# Side-chain swaps in a minibinder against a DUF3168 domain-containing protein

Target, a DUF3168 domain-containing protein from Pseudomonadota: MSFEGDLRTLLAPLVAGRVYPDVSPDVPTYPLIIYQQVGGSAGWYVEKALPDQENSRVQVYVWDKTRGNAALIARQVEAAICASQFPAQPYGAFVALYEEDLKLYGTRQDFGIWHPR

Starting binder: SDSYFIKAKLSDEELEFFKRLAEKEVGQPITLKKVFQTKDGKYVALVYVYFDEDADSDVSGQMIFTKDGELLYKSESYR

In silico complex, binder last:
Amino acid sequence: MSFEGDLRTLLAPLVAGRVYPDVSPDVPTYPLIIYQQVGGSAGWYVEKALPDQENSRVQVYVWDKTRGNAALIARQVEAAICASQFPAQPYGAFVALYEEDLKLYGTRQDFGIWHPR
Amino acid sequence: SDSYFIKAKLSDEELEFFKRLAEKEVGQPITLKKVFQTKDGKYVALVYVYFDEDADSDVSGQMIFTKDGELLYKSESYR
């Protein structure tokens, strides 16, 4: 199972399976989760010592029609990742977002996650 | 495959050994949240938190050690 597949499986229960890489679908149903790998490196020395592992920085968005539900799901995302099979940490608390054109409330939170290459 | 971190199967003495190393590195007491080891037993990963009174903030962190206690990786983030 790939890391991306494991991540989708981990988060799917929170949003009825609506977990997508990078961008929303053209005709979305809310709530939904978007995830994106935005970097990740343990440095050359650590990567040499742990050649079968990778540290990914993953940015996770929640989008919904209400602020309260977006925030609730964001807290559930953090709890799920931190309780997962992966050594993982949040990078700070989630940041609240608002998409004016679509009138959507969102959150964004970054995580550092160790997983097999 | 031996590449995965799995839930650590360490004795209380081994856990204390790694906790003490992490606390020395951080400079204060920490709370271990989860401990992992690689399937081959060569590496130990600690996921921990502590409160930094100077910054008035919680800190989340990770460290990876060799089984013998060499620090290979540390990352911390303020909440």

Every structure and outcome described here came from a computer prediction, not from a laboratory measurement.

## S75T

The first mutant carried S75T, and modelled binding to the target dropped. Ser75, on the binder's fourth strand, had hydrogen-bonded to target Gln89, whereas threonine only grazed Gln89 and Tyr91. Threonine also has a hydroxyl, but its extra methyl may have turned that group away from its partner. The starting design was kept.

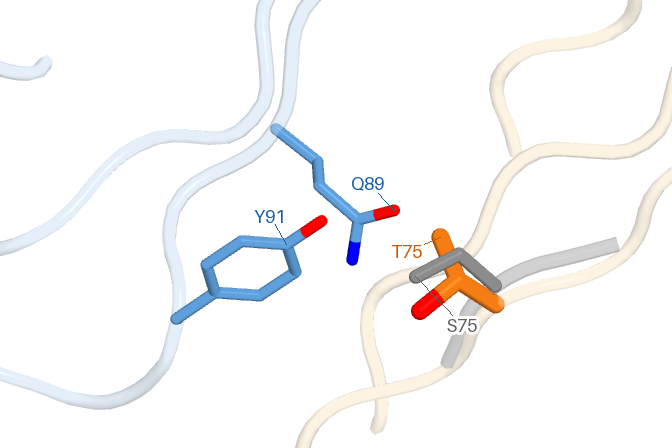
S75T beside target Gln89 and Tyr91, with the old side chain in gray, the new one in orange and target residues in blue. Throughout, dashed lines are the polar contacts of just the one model drawn; the description keeps to bonds found in a majority of the models.

## A45F and L72V

The binder bearing A45F and L72V was predicted to underperform the starting design. On strand 2, Phe45 kept alanine's contact with target Pro87 and reached Trp114. On strand 4, Val72 rested against target Tyr45, which leucine had only brushed. However, binder Gln62 lost its hydrogen bonds to target Gln89 and the Gly112 backbone, a cost that may have outweighed the added packing.

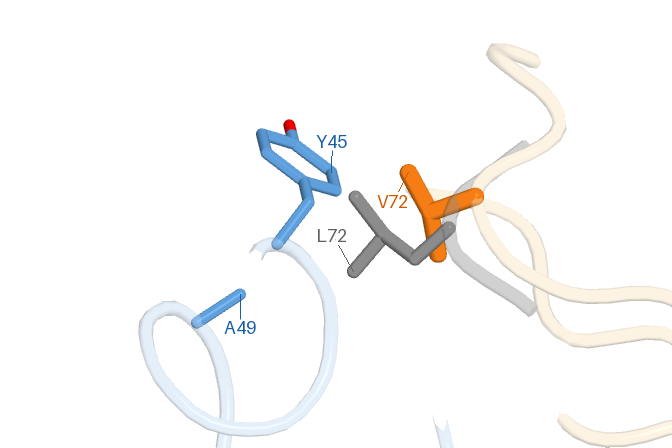
L72V near target Tyr45 and Ala49.

## K34G, S60Y and E76V

Predicted affinity for the mutant with K34G, S60Y and E76V went down. Lys34, on binder strand 1, had hydrogen-bonded to the backbone of target Ala83 and Ser84; glycine made no lasting contact. On strand 3, Tyr60 still lay against target Pro90 but lacked serine's backbone hydrogen bond to Gln89. Binder position 76 remained peripheral. The lost bonds were a plausible cause, although no single swap could be blamed.

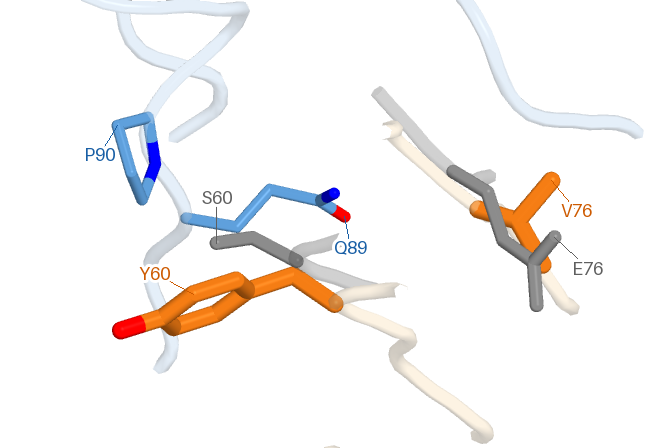
S60Y and E76V with target Gln89 and Pro90.

## S60T

The computed effect of S60T on binding, judged against the starting design, was neutral. Threonine preserved the backbone hydrogen bond to target Gln89 and the packing against Pro90, and added a hydrogen bond to the Pro90 backbone. This small, strand-favoring residue was tolerated, but its extra bond brought no evident gain, and the swap was set aside.

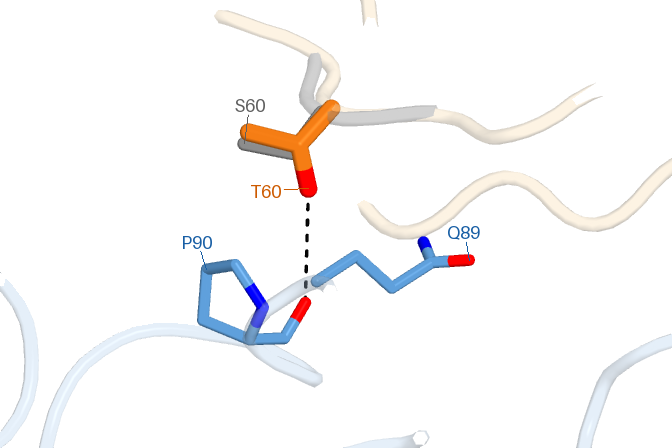
S60T beside target Gln89 and Pro90.

## Y43L and S75M

Modelled binding by the mutant with Y43L and S75M trailed that of the starting design. On binder strand 2, Leu43 kept tyrosine's packing against target Leu50 but had no hydroxyl to bond with the Ala49 backbone. Met75 replaced serine's hydrogen bond to target Gln89 with a backbone one and spread across Ala42, Gly43, Gln89 and Tyr91. Losing the tyrosine may have cost more than this broader contact returned.

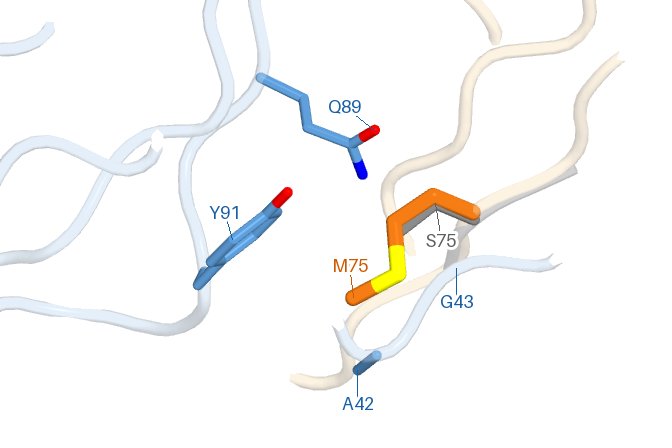
S75M among target Ala42, Gly43, Gln89 and Tyr91.

## F5L, Y43V and G61N

With F5L, Y43V and G61N applied, binding was predicted to be reduced. In the binder's N-terminal loop, Leu5 met target Gln53 and Pro87 as phenylalanine had, while position 61 on strand 3 still hardly engaged the target. Val43 kept its contact with target Leu50 but lost the bond to Ala49, again suggesting a role for tyrosine. Binder Arg79 also lost its salt bridge to target Glu78, so the cause remained uncertain.

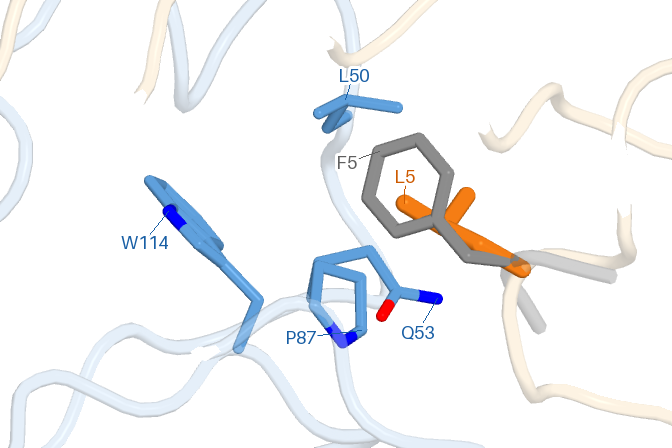
F5L with target Leu50, Gln53, Pro87 and Trp114.

## Y73W

Y73W was tried alone, and modelled binding to the target rose. On binder strand 4, tryptophan lay against the same target residues as tyrosine: Ala42, Val46 and Trp114. Its larger ring system probably covered this nonpolar patch more fully. The gain came despite a lost hydrogen bond from binder Gln62 to the target Gly112 backbone, and this mutant became the best design so far.

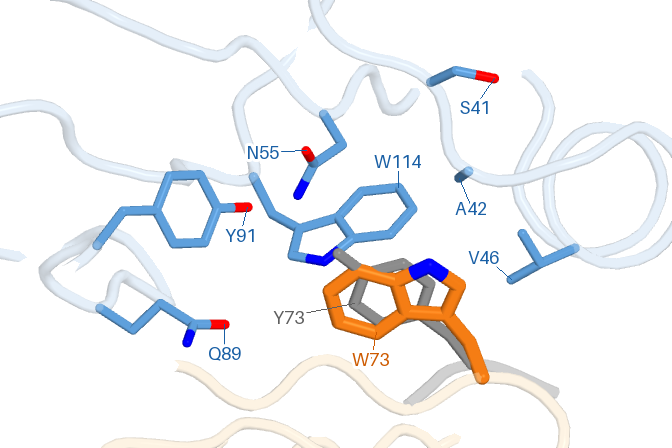
Y73W and its target neighbors, including Ala42, Val46 and Trp114.

## I64L

The binder bearing I64L fell far below the best design so far in predicted binding. Both isomers, on strand 3, contacted target Leu50 and Trp114. Elsewhere, binder Ser1 and Ser3 lost hydrogen bonds to target Asp52, and binder Phe5 parted from Leu50. Isoleucine branches closer to the backbone and favors strands, so its shape may have supported the surrounding fit, but the contacts did not fully explain so large a drop.

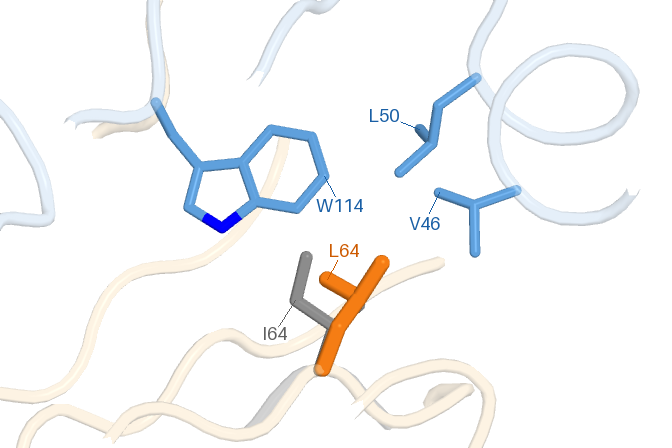
I64L beside target Val46, Leu50 and Trp114.

## S1D and W73E

Predicted affinity for the mutant with S1D and W73E fell sharply, and the binder could not be placed reliably on the target. Only the earlier contacts offered clues. Binder Ser1 had hydrogen-bonded to target Asp52, which an aspartate would tend to repel. Binder Trp73 had covered target Ala42, Val46 and Trp114, a poor setting for a charged glutamate. Either swap could have been responsible.

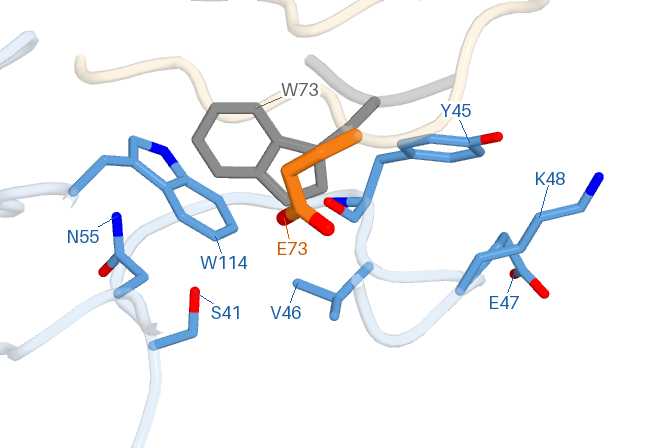
W73E with nearby target residues, including Val46, Glu47 and Trp114.

## S1A, F5V and E76K

The computed effect of S1A, F5V and E76K, judged against the best design so far, was a large reduction in binding. Again no trustworthy arrangement of the complex emerged. Alanine removed the hydroxyl from binder Ser1, which had bonded to target Asp52. Valine was probably too short to replace binder Phe5 across target Leu50, Gln53, Pro87 and Trp114. E76K reversed a charge at the interface's margin. These effects could not be separated.

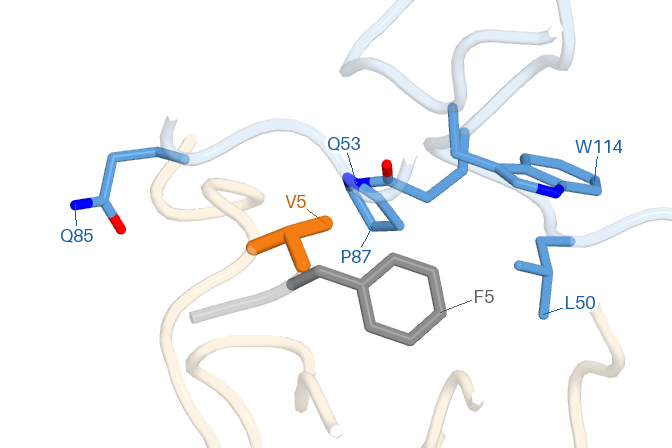
F5V with target Leu50, Gln53, Gln85, Pro87 and Trp114.

## S60T, Q62M and S75K

Predicted binding by the mutant with S60T, Q62M and S75K surpassed that of the best design so far. On strand 3, Met62 gave up glutamine's hydrogen bonds to target Ala88 and Gln89, but still packed against both and extended to Pro87 and Trp114. Lys75 exchanged serine's bond to target Gln89 for a backbone one and lay along Gln89 and Tyr91. Thr60 bonded to the target Pro90 backbone in place of Gln89.

Because S60T alone had been neutral earlier, the wider packing of the two long side chains was the likelier source of the gain. All three swaps were carried forward with Y73W.

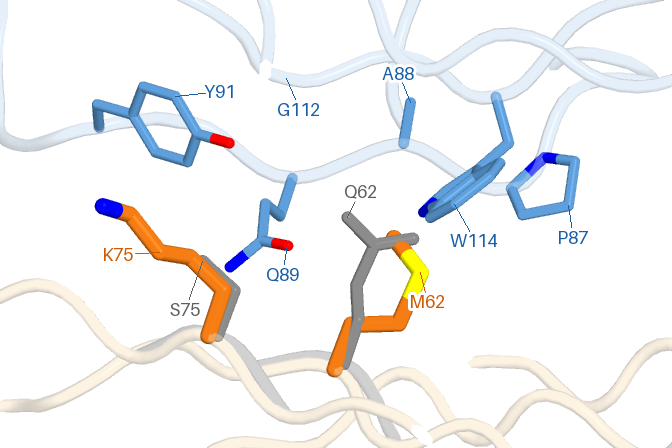
Q62M and S75K with target residues including Pro87, Gln89, Tyr91 and Trp114.

## G61R, K75R and R79V

With G61R, K75R and R79V applied, binding was expected to be greatly reduced. The binder's C-terminal Arg79 had formed a salt bridge with target Glu78 and leaned on Ala93; valine did neither. Arg75 retained lysine's packing against target Gln89 and Tyr91 but lost the backbone hydrogen bond, and Arg61 scarcely reached Gln89. The two missing polar links plausibly contributed to the drop, and the mutant was discarded.

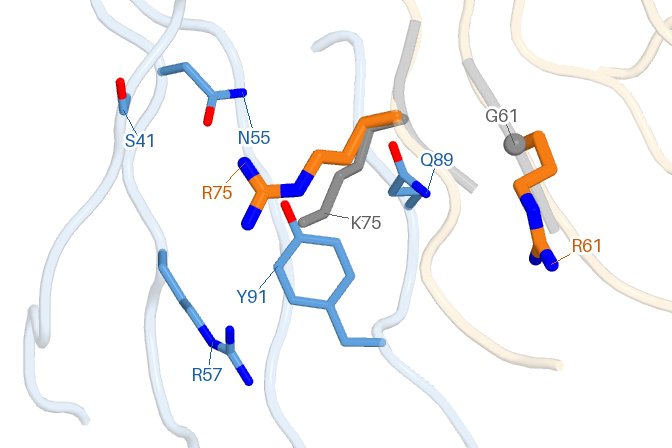
K75R and G61R near target residues including Arg57, Gln89 and Tyr91.

## S77A

When S77A was tried, modelled binding held steady. Alanine, on binder strand 4, lost serine's hydrogen bond to the target Pro90 backbone but stayed against Tyr91. That bond apparently added little, as can happen when water offers an equally good partner. The best design so far kept Ser77.

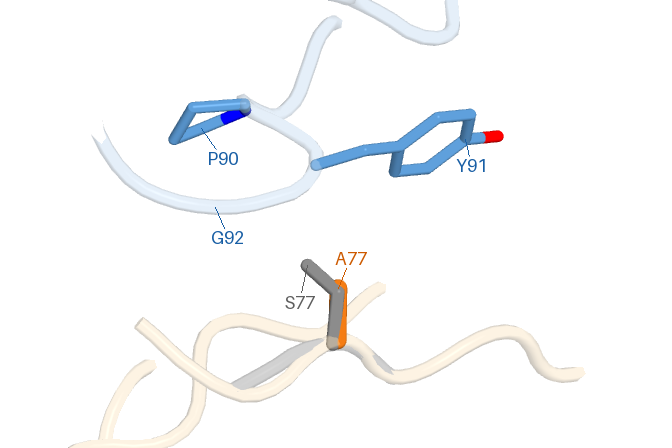
S77A beside target Pro90, Tyr91 and Gly92.

## F5M and K34R

The binder bearing F5M and K34R outperformed the best design so far in the prediction. Met5 kept phenylalanine's contacts with target Gln53 and Pro87 and traded Leu50 for Trp114. Arg34 bonded to the target backbone at Cys82 and Ser84, where lysine had used Ala83 and Ser84, and also packed against Ala83. Meanwhile, binder Tyr4 gained a hydrogen bond to target Asp6 and packing against Asp6 and Phe86.

Flexible methionine may have let the loop settle, or arginine's broad guanidinium group may have suited the backbone carbonyls. Neither swap was tested alone, and both were carried forward.

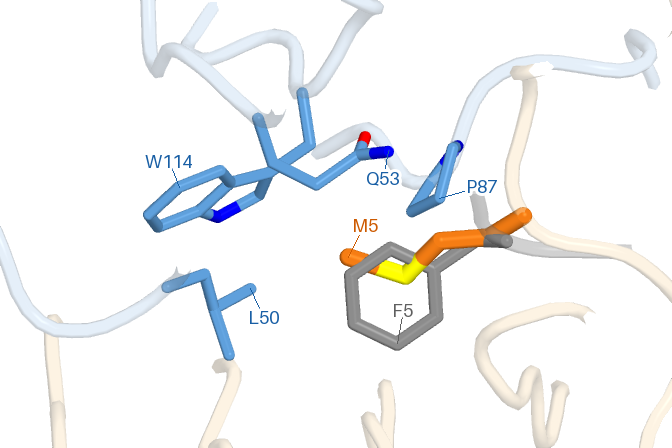
F5M among target Leu50, Gln53, Pro87 and Trp114.

## E76Q and Y78F

Predicted affinity for the mutant with E76Q and Y78F stayed about the same. Before and after the swaps, these strand 4 residues only skimmed target Gln89 and Gly92, respectively. Removing a charge and a hydroxyl probably mattered little because neither was engaged with the target. The swaps were not kept.

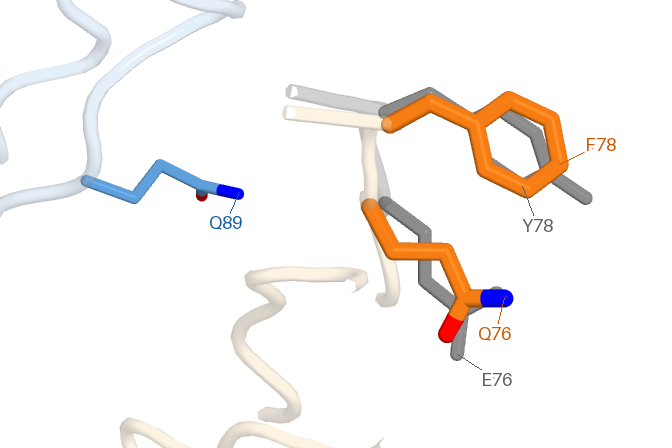
E76Q and Y78F near target Gln89.

## Y4I and V47A

The modelled effect of Y4I and V47A, judged against the best design so far, was a reduction in binding. Binder Tyr4 had hydrogen-bonded to target Asp6 and nestled against Phe86, His115 and Pro116; isoleucine, with neither ring nor hydroxyl, merely grazed Gln53. On strand 2, Ala47 lost valine's faint contact with target Ala88. The tyrosine seemed the greater loss, although binder Met62 also parted from target Trp114. Neither swap was retained.

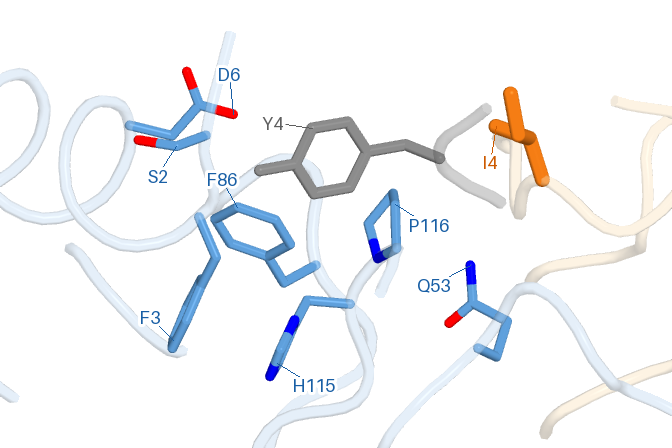
Y4I with target residues including Asp6, Gln53, Phe86, His115 and Pro116.

## The final design and what the target favored

The best design overall carried F5M, K34R, S60T, Q62M, Y73W and S75K. Its interface was modelled with confidence, and its predicted binding was far better than that of the starting design.

Final binder: SDSYMIKAKLSDEELEFFKRLAEKEVGQPITLKRVFQTKDGKYVALVYVYFDEDADSDVTGMMIFTKDGELLWKKESYR

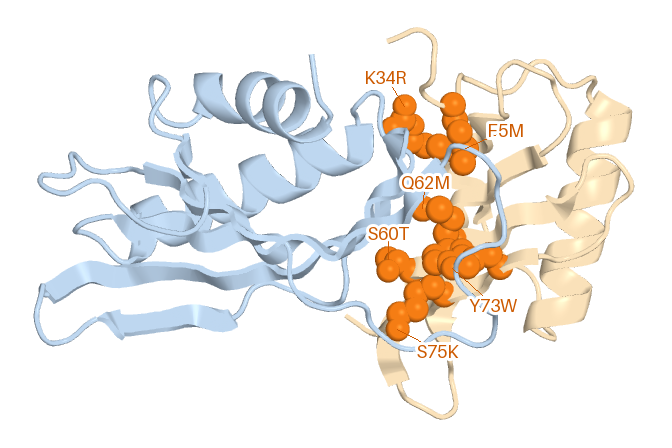
The final complex, with the target in pale blue, the binder in pale orange and side chains that differ from the start as orange spheres.

The predictions favored well-fitted nonpolar side chains around target Trp114, Pro87 and Leu50. The clearest evidence came from single swaps, which supported tryptophan at binder position 73 and isoleucine at 64. Methionines at 5 and 62 joined the same patch, though each arrived with other swaps, and binder Phe36 and Tyr43 flanked it.

Around this center, the favored binder paired packing with polar links: Tyr4 to target Asp6, Arg34 to the target backbone at Cys82 and Ser84, a small hydroxyl residue at 60 to target Pro90, Lys75 along target Gln89 and Tyr91, and Arg79 to target Glu78. Binder positions 76 to 78 tolerated conservative swaps.

The predictions argued against leucine at binder position 64 and threonine at 75. Less certainly, since these changes came in combinations, they disfavored a negative charge at 73, a short side chain at 5, bulky rings at 45 or 60, and loss of the tyrosines at 4 and 43 or the basic residues at 34 and 79.